# Mutations in a minibinder against Ambispora 1969_t:CDS:1

The target is the Ambispora protein 1969_t:CDS:1, or possibly one domain of it. Its binding site is largely helical and mixes hydrophobic side chains with arginines.

Target sequence: MSHLRPNIQKRPFTENEKRAIISMYLRYGPSWTLIASNLPGRSALMVKNFWYNMDERVRIRVKMSIARLI

Starting 93-residue minibinder: MDFEELLIELFLADSSEKIISHLRAFLKDGDSFSKNEKEIVNEIIYELFKEYPDELKPYAPEIKEIIKESNGSYDSIFPSPRAREIIEEVLDN

The predicted pose of the binder on its target:
């Protein structure tokens, strides 16, 4: 019988990590590798998945705000 | 709380308590924001009140107190009529 290890890759982002992802997205857009390079222990794929797993309404609000800031 | 901090907190607000806390912060600090910044925050608050009216209605007394505490700032911080209208609609129901 094989024992499967828990999937540590699904560890929730902390509130500080979420704030950092959104802050960097506002400045750099969807540069997942750049964003992840500022988050110890997080890969570009994890950050990209966080962004696309957010409520669609949140993503729309972020994008709307970028358009108005430019 | 500066504009970017408030903006990010509003994006991440996932409870009525957080929305109300951020409304209080906006009414406290938002007079220092530019007109464009106020309009951005106005649109987001409009969307939040539109999306979660039933979740916000139980907090109507607290929201009314926050607005009363802001004195004249509410009208100057919320130049958008539709943001004011949706807030008042939630407070009246």
């Amino acid at each position: 019988m094989s024992h499967l290890r828990p999937n540590i890759q699904k560890r929730p982002f902390t509130e500080n990590e979420k704030r950092a992802i959104i802050s960097m997205y506002l400045r750099y857009g969807p540069s997942w590798t750049l964003i992840a390079s500022n988050l110890p222990g997080r890969s570009a794929l994890m950050v990209k998945n966080f962004w696309y797993n957010m409520d669609e309404r949140v993503r729309i609000r972020v994008k709307m705000s970028i358009a108005r800031l430019i | 709380m500066d504009f970017e901090e408030l903006l990010i907190e509003l994006f991440l607000a996932d409870s009525s308590e957080k929305i109300i806390s951020h409304l209080r912060a906006f009414l406290k600090d938002g007079d220092s924001f530019s007109k464009n910044e106020k309009e951005i925050v106005n649109e987001i608050i409009y969307e939040l009140f539109k999306e979660y009216p039933d979740e916000l209605k139980p907090y109507a007394p607290e929201i009314k107190e926050i607005i009363k505490e802001s004195n004249g700032s509410y009208d100057s911080i919320f130049p958008s009529p539709r943001a004011r209208e949706i807030i008042e609609e939630v407070l009246d129901n």

Binder helix 1 sets I8, F11 and L12 against a patch around target I22, while binder E9 pairs with target R19. Binder helix 3 reaches target R68 and L69 at one end and R57 and R61 at the other.

All structures and effects described here are model predictions, untested by experiment. Each design mutates the running best, initially the starting binder.

## Design 1: I8D and F11W

With I8D and F11W, computed binding goes down sharply. Binder I8 and F11 both cover target I22 and L26 beforehand, and the mutant has no reliable pose. Charge beside this hydrophobic patch, a bulkier ring, or both may be responsible.

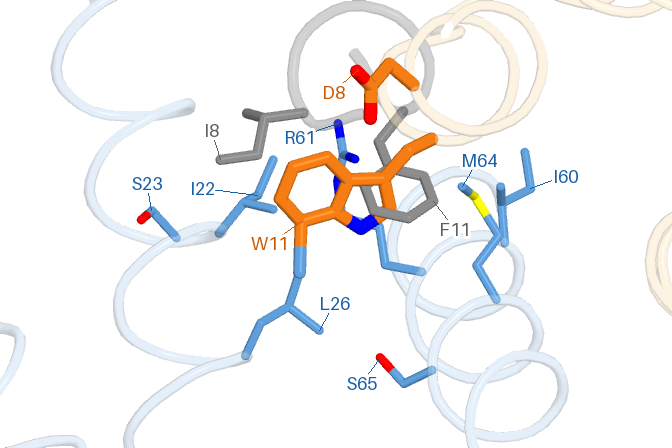
F11W and I8D near target I22, L26 and R61, with old side chains gray, new ones orange and target residues blue. Throughout, dashed lines are the polar contacts of just the one model drawn; the description keeps to bonds found in a majority of the models.

## Design 2: L12M and E51D

L12M with E51D is predicted to impair binding severely. Binder L12 originally touches target K18, R19 and I22, and binder E51 forms a salt bridge with target R61. Both mutations are conservative, and without a dependable pose the contacts cannot explain the loss.

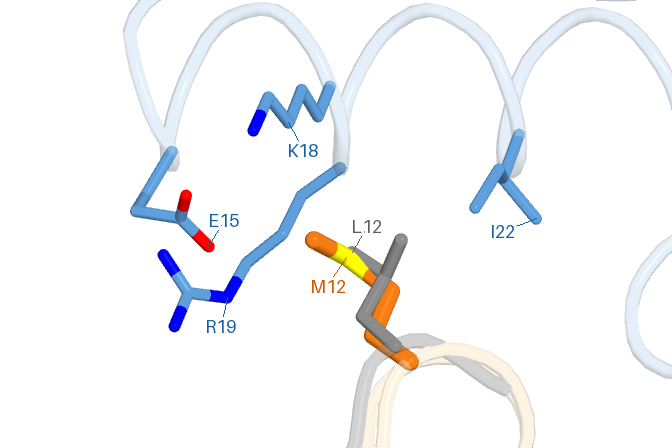
L12M beside target E15, K18, R19 and I22.

## Design 3: L7F and F11W

Computed binding goes down with L7F and F11W. Binder residue 7, previously marginal, now meets target I22, L26 and I66, while binder residue 11 leaves target L26, R61 and S65 for W51, R59 and K63. The pose shifts and binder E39 loses its salt bridge to target R68, suggesting that the larger rings fit only by displacing the binder.

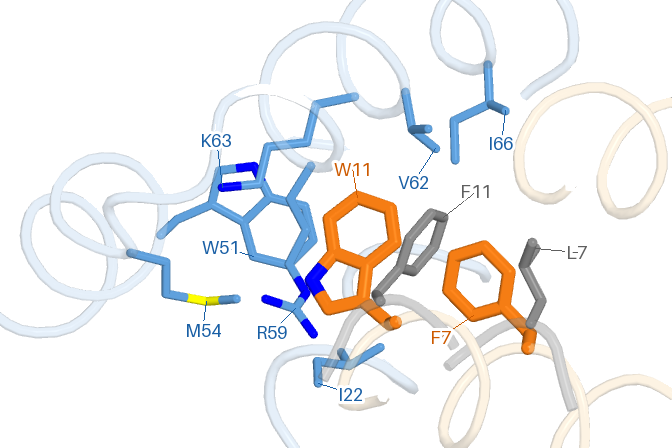
F11W and L7F among target I22, W51, R59, V62 and I66.

## Design 4: I8L, L12M, K18Q and L48F

Together, I8L, L12M, K18Q and L48F are predicted to impair binding greatly. No credible complex emerges. Binder K18 and L48 only graze the target beforehand, so reshaping binder I8 and L12 against target R19 and I22 is a plausible, unisolated cause.

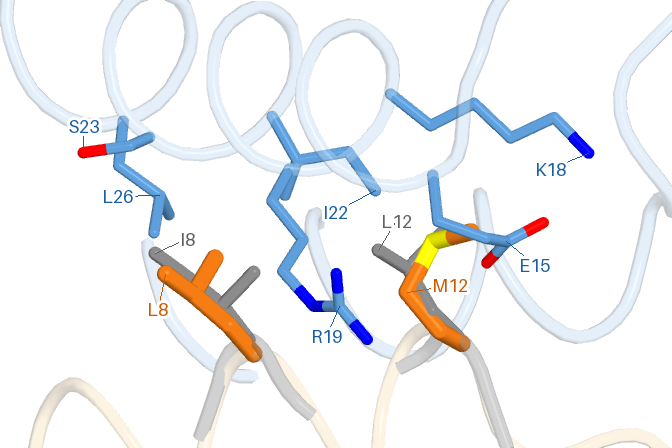
I8L and L12M facing target R19, I22, S23 and L26.

## Design 5: L7M and F11Y

L7M and F11Y send computed binding steeply down, leaving the pose uncertain. Binder L7 is peripheral, whereas F11 sits among target I22, L26 and V62. Tyrosine's hydroxyl may be hard to accommodate there, although the methionine could also contribute.

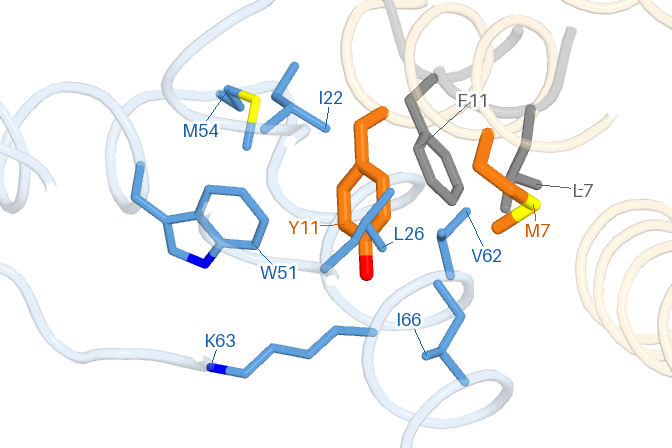
F11Y and L7M near target I22, L26, V62 and I66.

## Design 6: I8R and I40N

The I8R and I40N pair is predicted to impair binding heavily. The binder can no longer be placed reliably. Its isoleucines lie against target R19 and I22 (position 8) and R68 and L69 (position 40), so polar replacements probably sacrifice hydrophobic contact, and the new arginine may repel target R19.

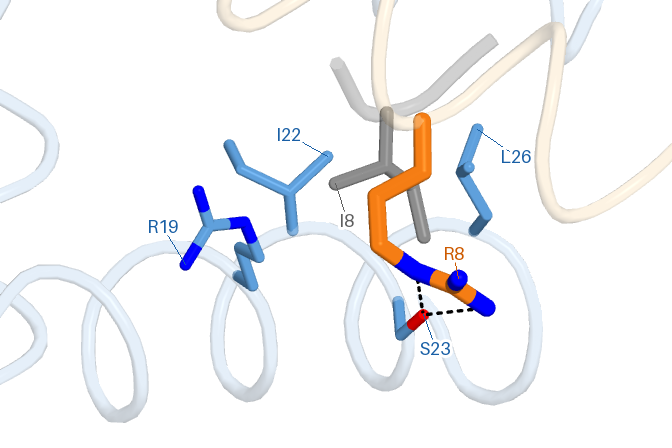
I8R beside target R19, I22, S23 and L26.

## Design 7: E4L, F11S, N36F and E51R

Computed binding goes far down with E4L, F11S, N36F and E51R. No trustworthy pose remains. Serine removes the ring lying against target I22 and V62, and arginine reverses the charge paired with target R61. Either could be costly, as could losing binder N36's hydrogen bond to the target R68 backbone.

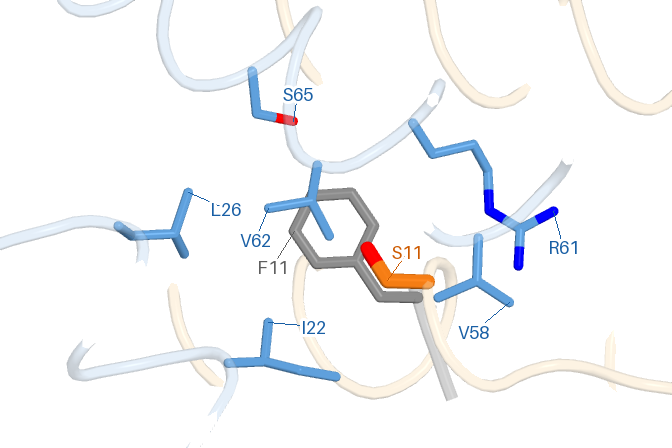
F11S among target I22, L26, R61 and V62.

## Design 8: E9D and F11I

With E9D and F11I, computed binding goes up sharply, and this design becomes the running best. Binder D9 keeps the salt bridge to target R19, and binder I11 still touches target I22, L26, R61 and V62. New backbone hydrogen bonds link binder L10, I11 and A13 to target R61, and binder E5 to target R19. A compact hydrophobic side chain may let helix 1 settle closer, but neither mutation is tested alone.

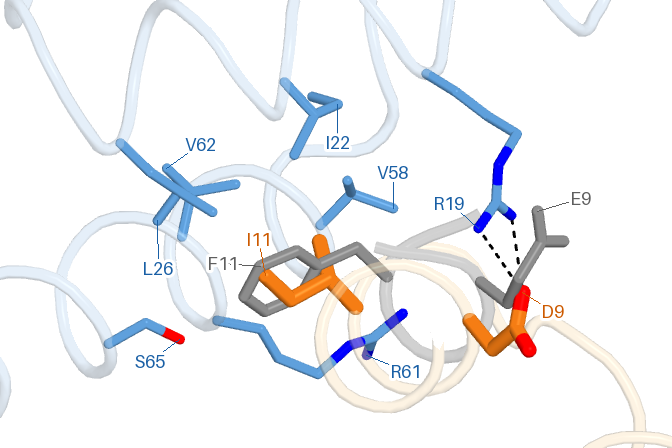
F11I and E9D with target R19, I22, L26, R61 and V62.

## Design 9: L10E, I44L, E51L and Y52K

L10E, I44L, E51L and Y52K are predicted to impair binding severely. The pose is unresolved, but E51L necessarily removes the salt bridge to target R61, and Y52K puts positive charge where tyrosine meets target R57. Changes to binder L10 and I44, both in contact with target R61, may add to the cost.

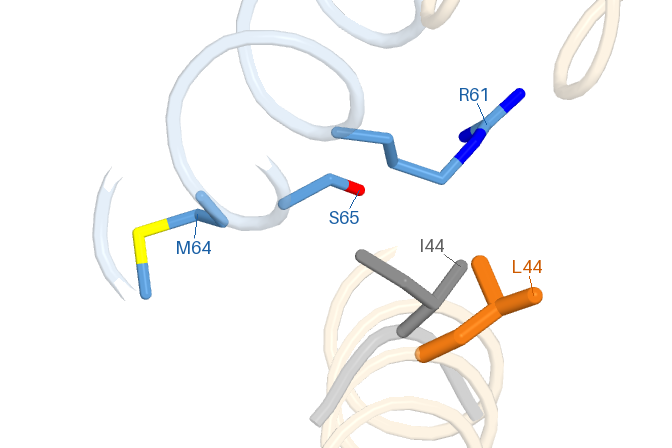
I44L laid onto the earlier design's pose, near target R61, M64 and S65.

## Design 10: I40A and E51D

I40A and E51D are predicted to improve binding, and both are carried forward. Binder A40 keeps target S65 and L69 but releases R68, while binder D51 stays against target R57 without the R61 salt bridge. Binder L7, E39 and E43 gain contact with target L26, R68 and M64, respectively. The shorter side chains may allow a fit that outweighs the lost bridge.

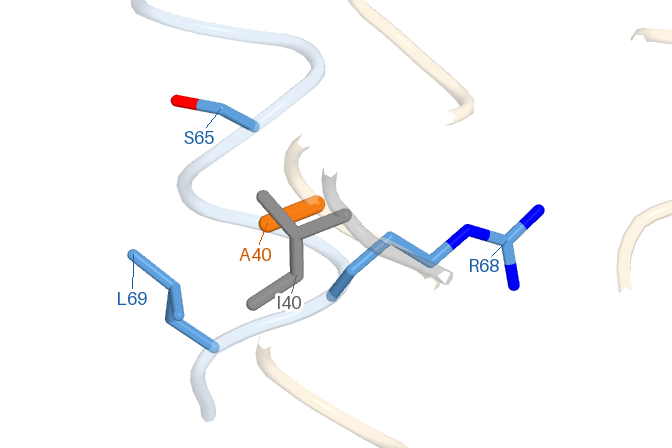
I40A facing target S65, R68 and L69.

## Design 11: E4Q and L48Q

Computed binding is essentially unchanged by E4Q and L48Q, so the running best stands. Binder Q4 retains the hydrogen bond to target S23 but loses the salt bridge to R27. Binder Q48 exchanges nonpolar contact with target R61 for a hydrogen bond. Gains and losses may cancel.

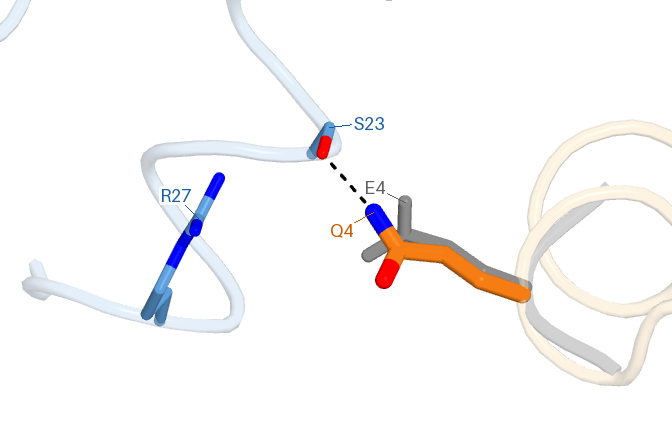
E4Q beside target S23 and R27.

## Design 12: L12W and N36L

L12W and N36L bring computed binding down. Binder L12 touches target I22, and tryptophan extends this to target K18, F50, M54 and V58, while binder residue 36 remains marginal. The broader contact does not explain the decline.

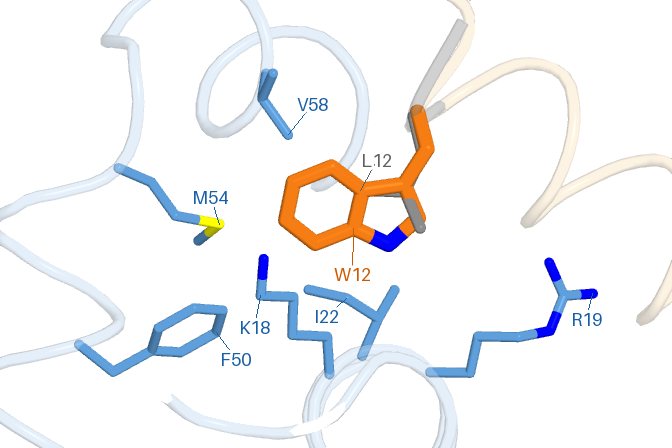
L12W among target K18, I22, F50, M54 and V58.

## Design 13: E4V and D9L

E4V with D9L is predicted to impair binding. The binder loses its salt bridges to target R27 and R19 and its hydrogen bond to target S23. The hydrophobic replacements scarcely reach the target, suggesting that this edge prefers polar partners.

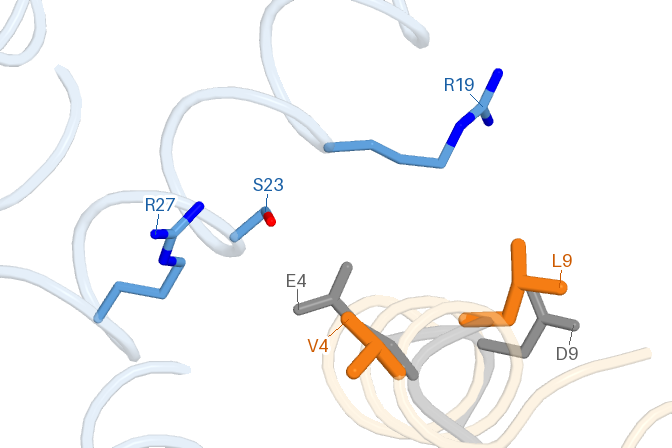
E4V and D9L near target R19, S23 and R27.

## Design 14: L10W and A40W

Computed binding goes down steeply with L10W and A40W. Binder residue 10 stays peripheral, while residue 40 trades target S65 for R68. The contacts that binder L7, E39 and E43 gain in design 10 disappear, as might be expected if bulk at position 40 props the helices apart.

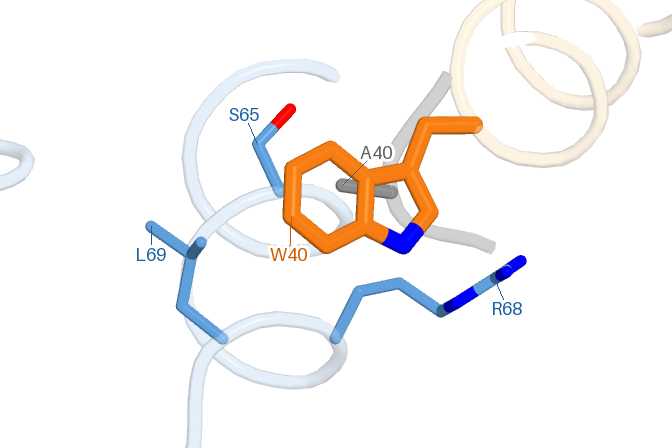
A40W beside target S65, R68 and L69.

## Design 15: E4D, E37Y, E47F and D51S

The combination E4D, E37Y, E47F and D51S is predicted to impair binding greatly. Binder D4 lacks the salt bridge to target R27, and binder S51 hardly reaches target R57. Binder F47 keeps target I60, R61 and M64, and binder Y37 remains marginal. Removing several acids near an arginine-rich surface may contribute, but the contacts only partly explain so large a drop.

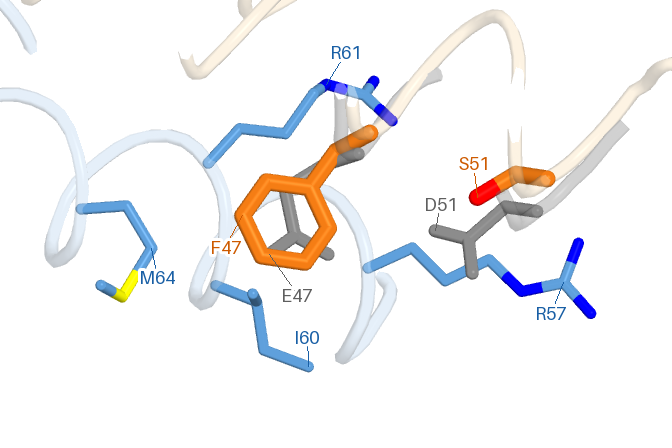
E47F and D51S with target R57, I60, R61 and M64.

## Design 16: N36K, E37Q, I44V and E47L

Computed binding goes up with N36K, E37Q, I44V and E47L, giving a new running best. Binder K36 now lies against target L69 and hydrogen-bonds to the backbone of target I70. Binder L47 offers target I60, R61 and M64 a nonpolar surface in place of glutamate. Binder V44 keeps target R61 but releases S65, and binder Q37 stays peripheral. Lysine's reach and leucine's hydrophobicity are plausible contributors, though neither is isolated.

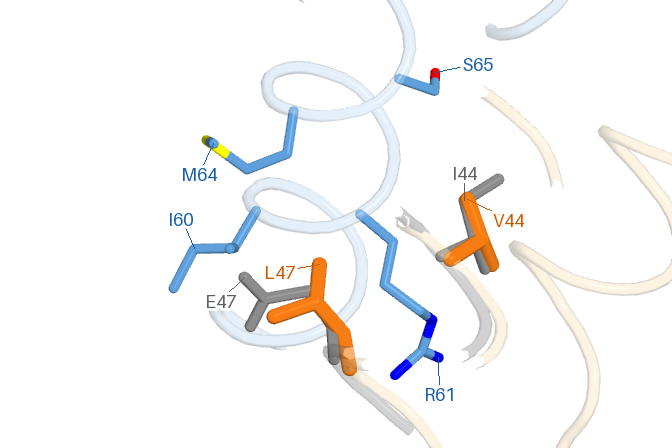
E47L and I44V facing target I60, R61, M64 and S65.

## Design 17: K36T and A40Y

K36T and A40Y drive computed binding sharply down. Binder T36 loses the hold on target L69 and I70, and binder Y40 meets target R68 instead of S65 and L69. Binder L7 and I8 also leave target L26, again suggesting that bulk at position 40 disturbs helix 1.

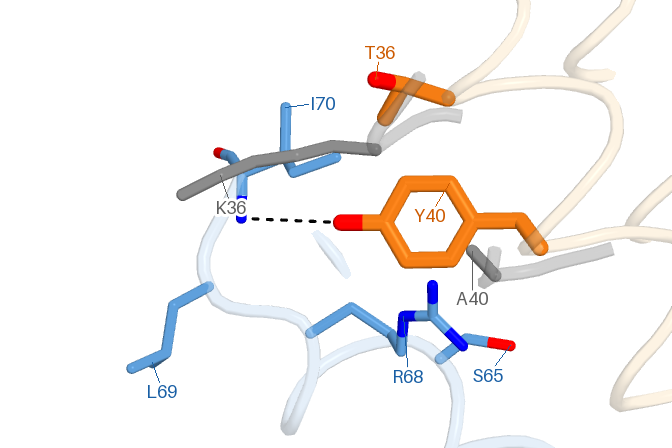
A40Y and K36T near target S65, R68, L69 and I70.

## Design 18: E5Y and E43P

E5Y and E43P are predicted to impair binding. Binder Y5 adds contact with target R19, but binder P43 cannot keep the salt bridge to target R68. Proline may also distort helix 3, and helix 1 loses some contact with target I22, L26 and L69.

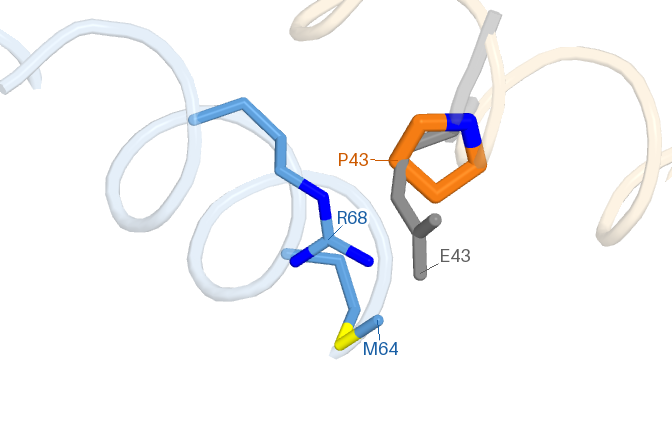
E43P beside target M64 and R68.

## The design carrying E9D, F11I, N36K, E37Q, I40A, I44V, E47L and E51D

Design 16 is the overall best, with a confidently modelled interface and computed binding far above that of the starting binder.

Final sequence: MDFEELLIDLILADSSEKIISHLRAFLKDGDSFSKKQKEAVNEVIYLLFKDYPDELKPYAPEIKEIIKESNGSYDSIFPSPRAREIIEEVLDN

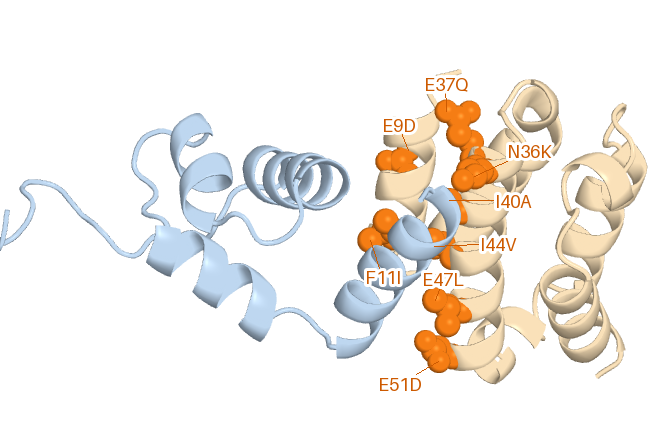
The final complex, with the target pale blue, the binder pale orange and side chains that differ from the start as orange spheres.

On binder helix 1, the predictions favor aliphatic I8, I11 and L12 around target I22, with binder L7 against target L26. Polar partners border this patch: binder D9 pairs with target R19, and binder E4 with target S23 and R27, although glutamine appears tolerable at position 4.

On helix 3, they favor a small residue at binder position 40 against target S65 and L69, and lysine at 36 to reach the target's C-terminus. Binder V44 and L47 supply nonpolar contact around target R61, while the binder acids E43 and D51 face target R68 and R57, respectively.

The predictions disfavor aromatics or serine at binder position 11, charge at 8, large rings at 12 or 40, proline at 43, and stripping several acids from the binder at once. Because every design combines mutations, these preferences are inferences, but together they favor compact side chains that let both helices sit against the target.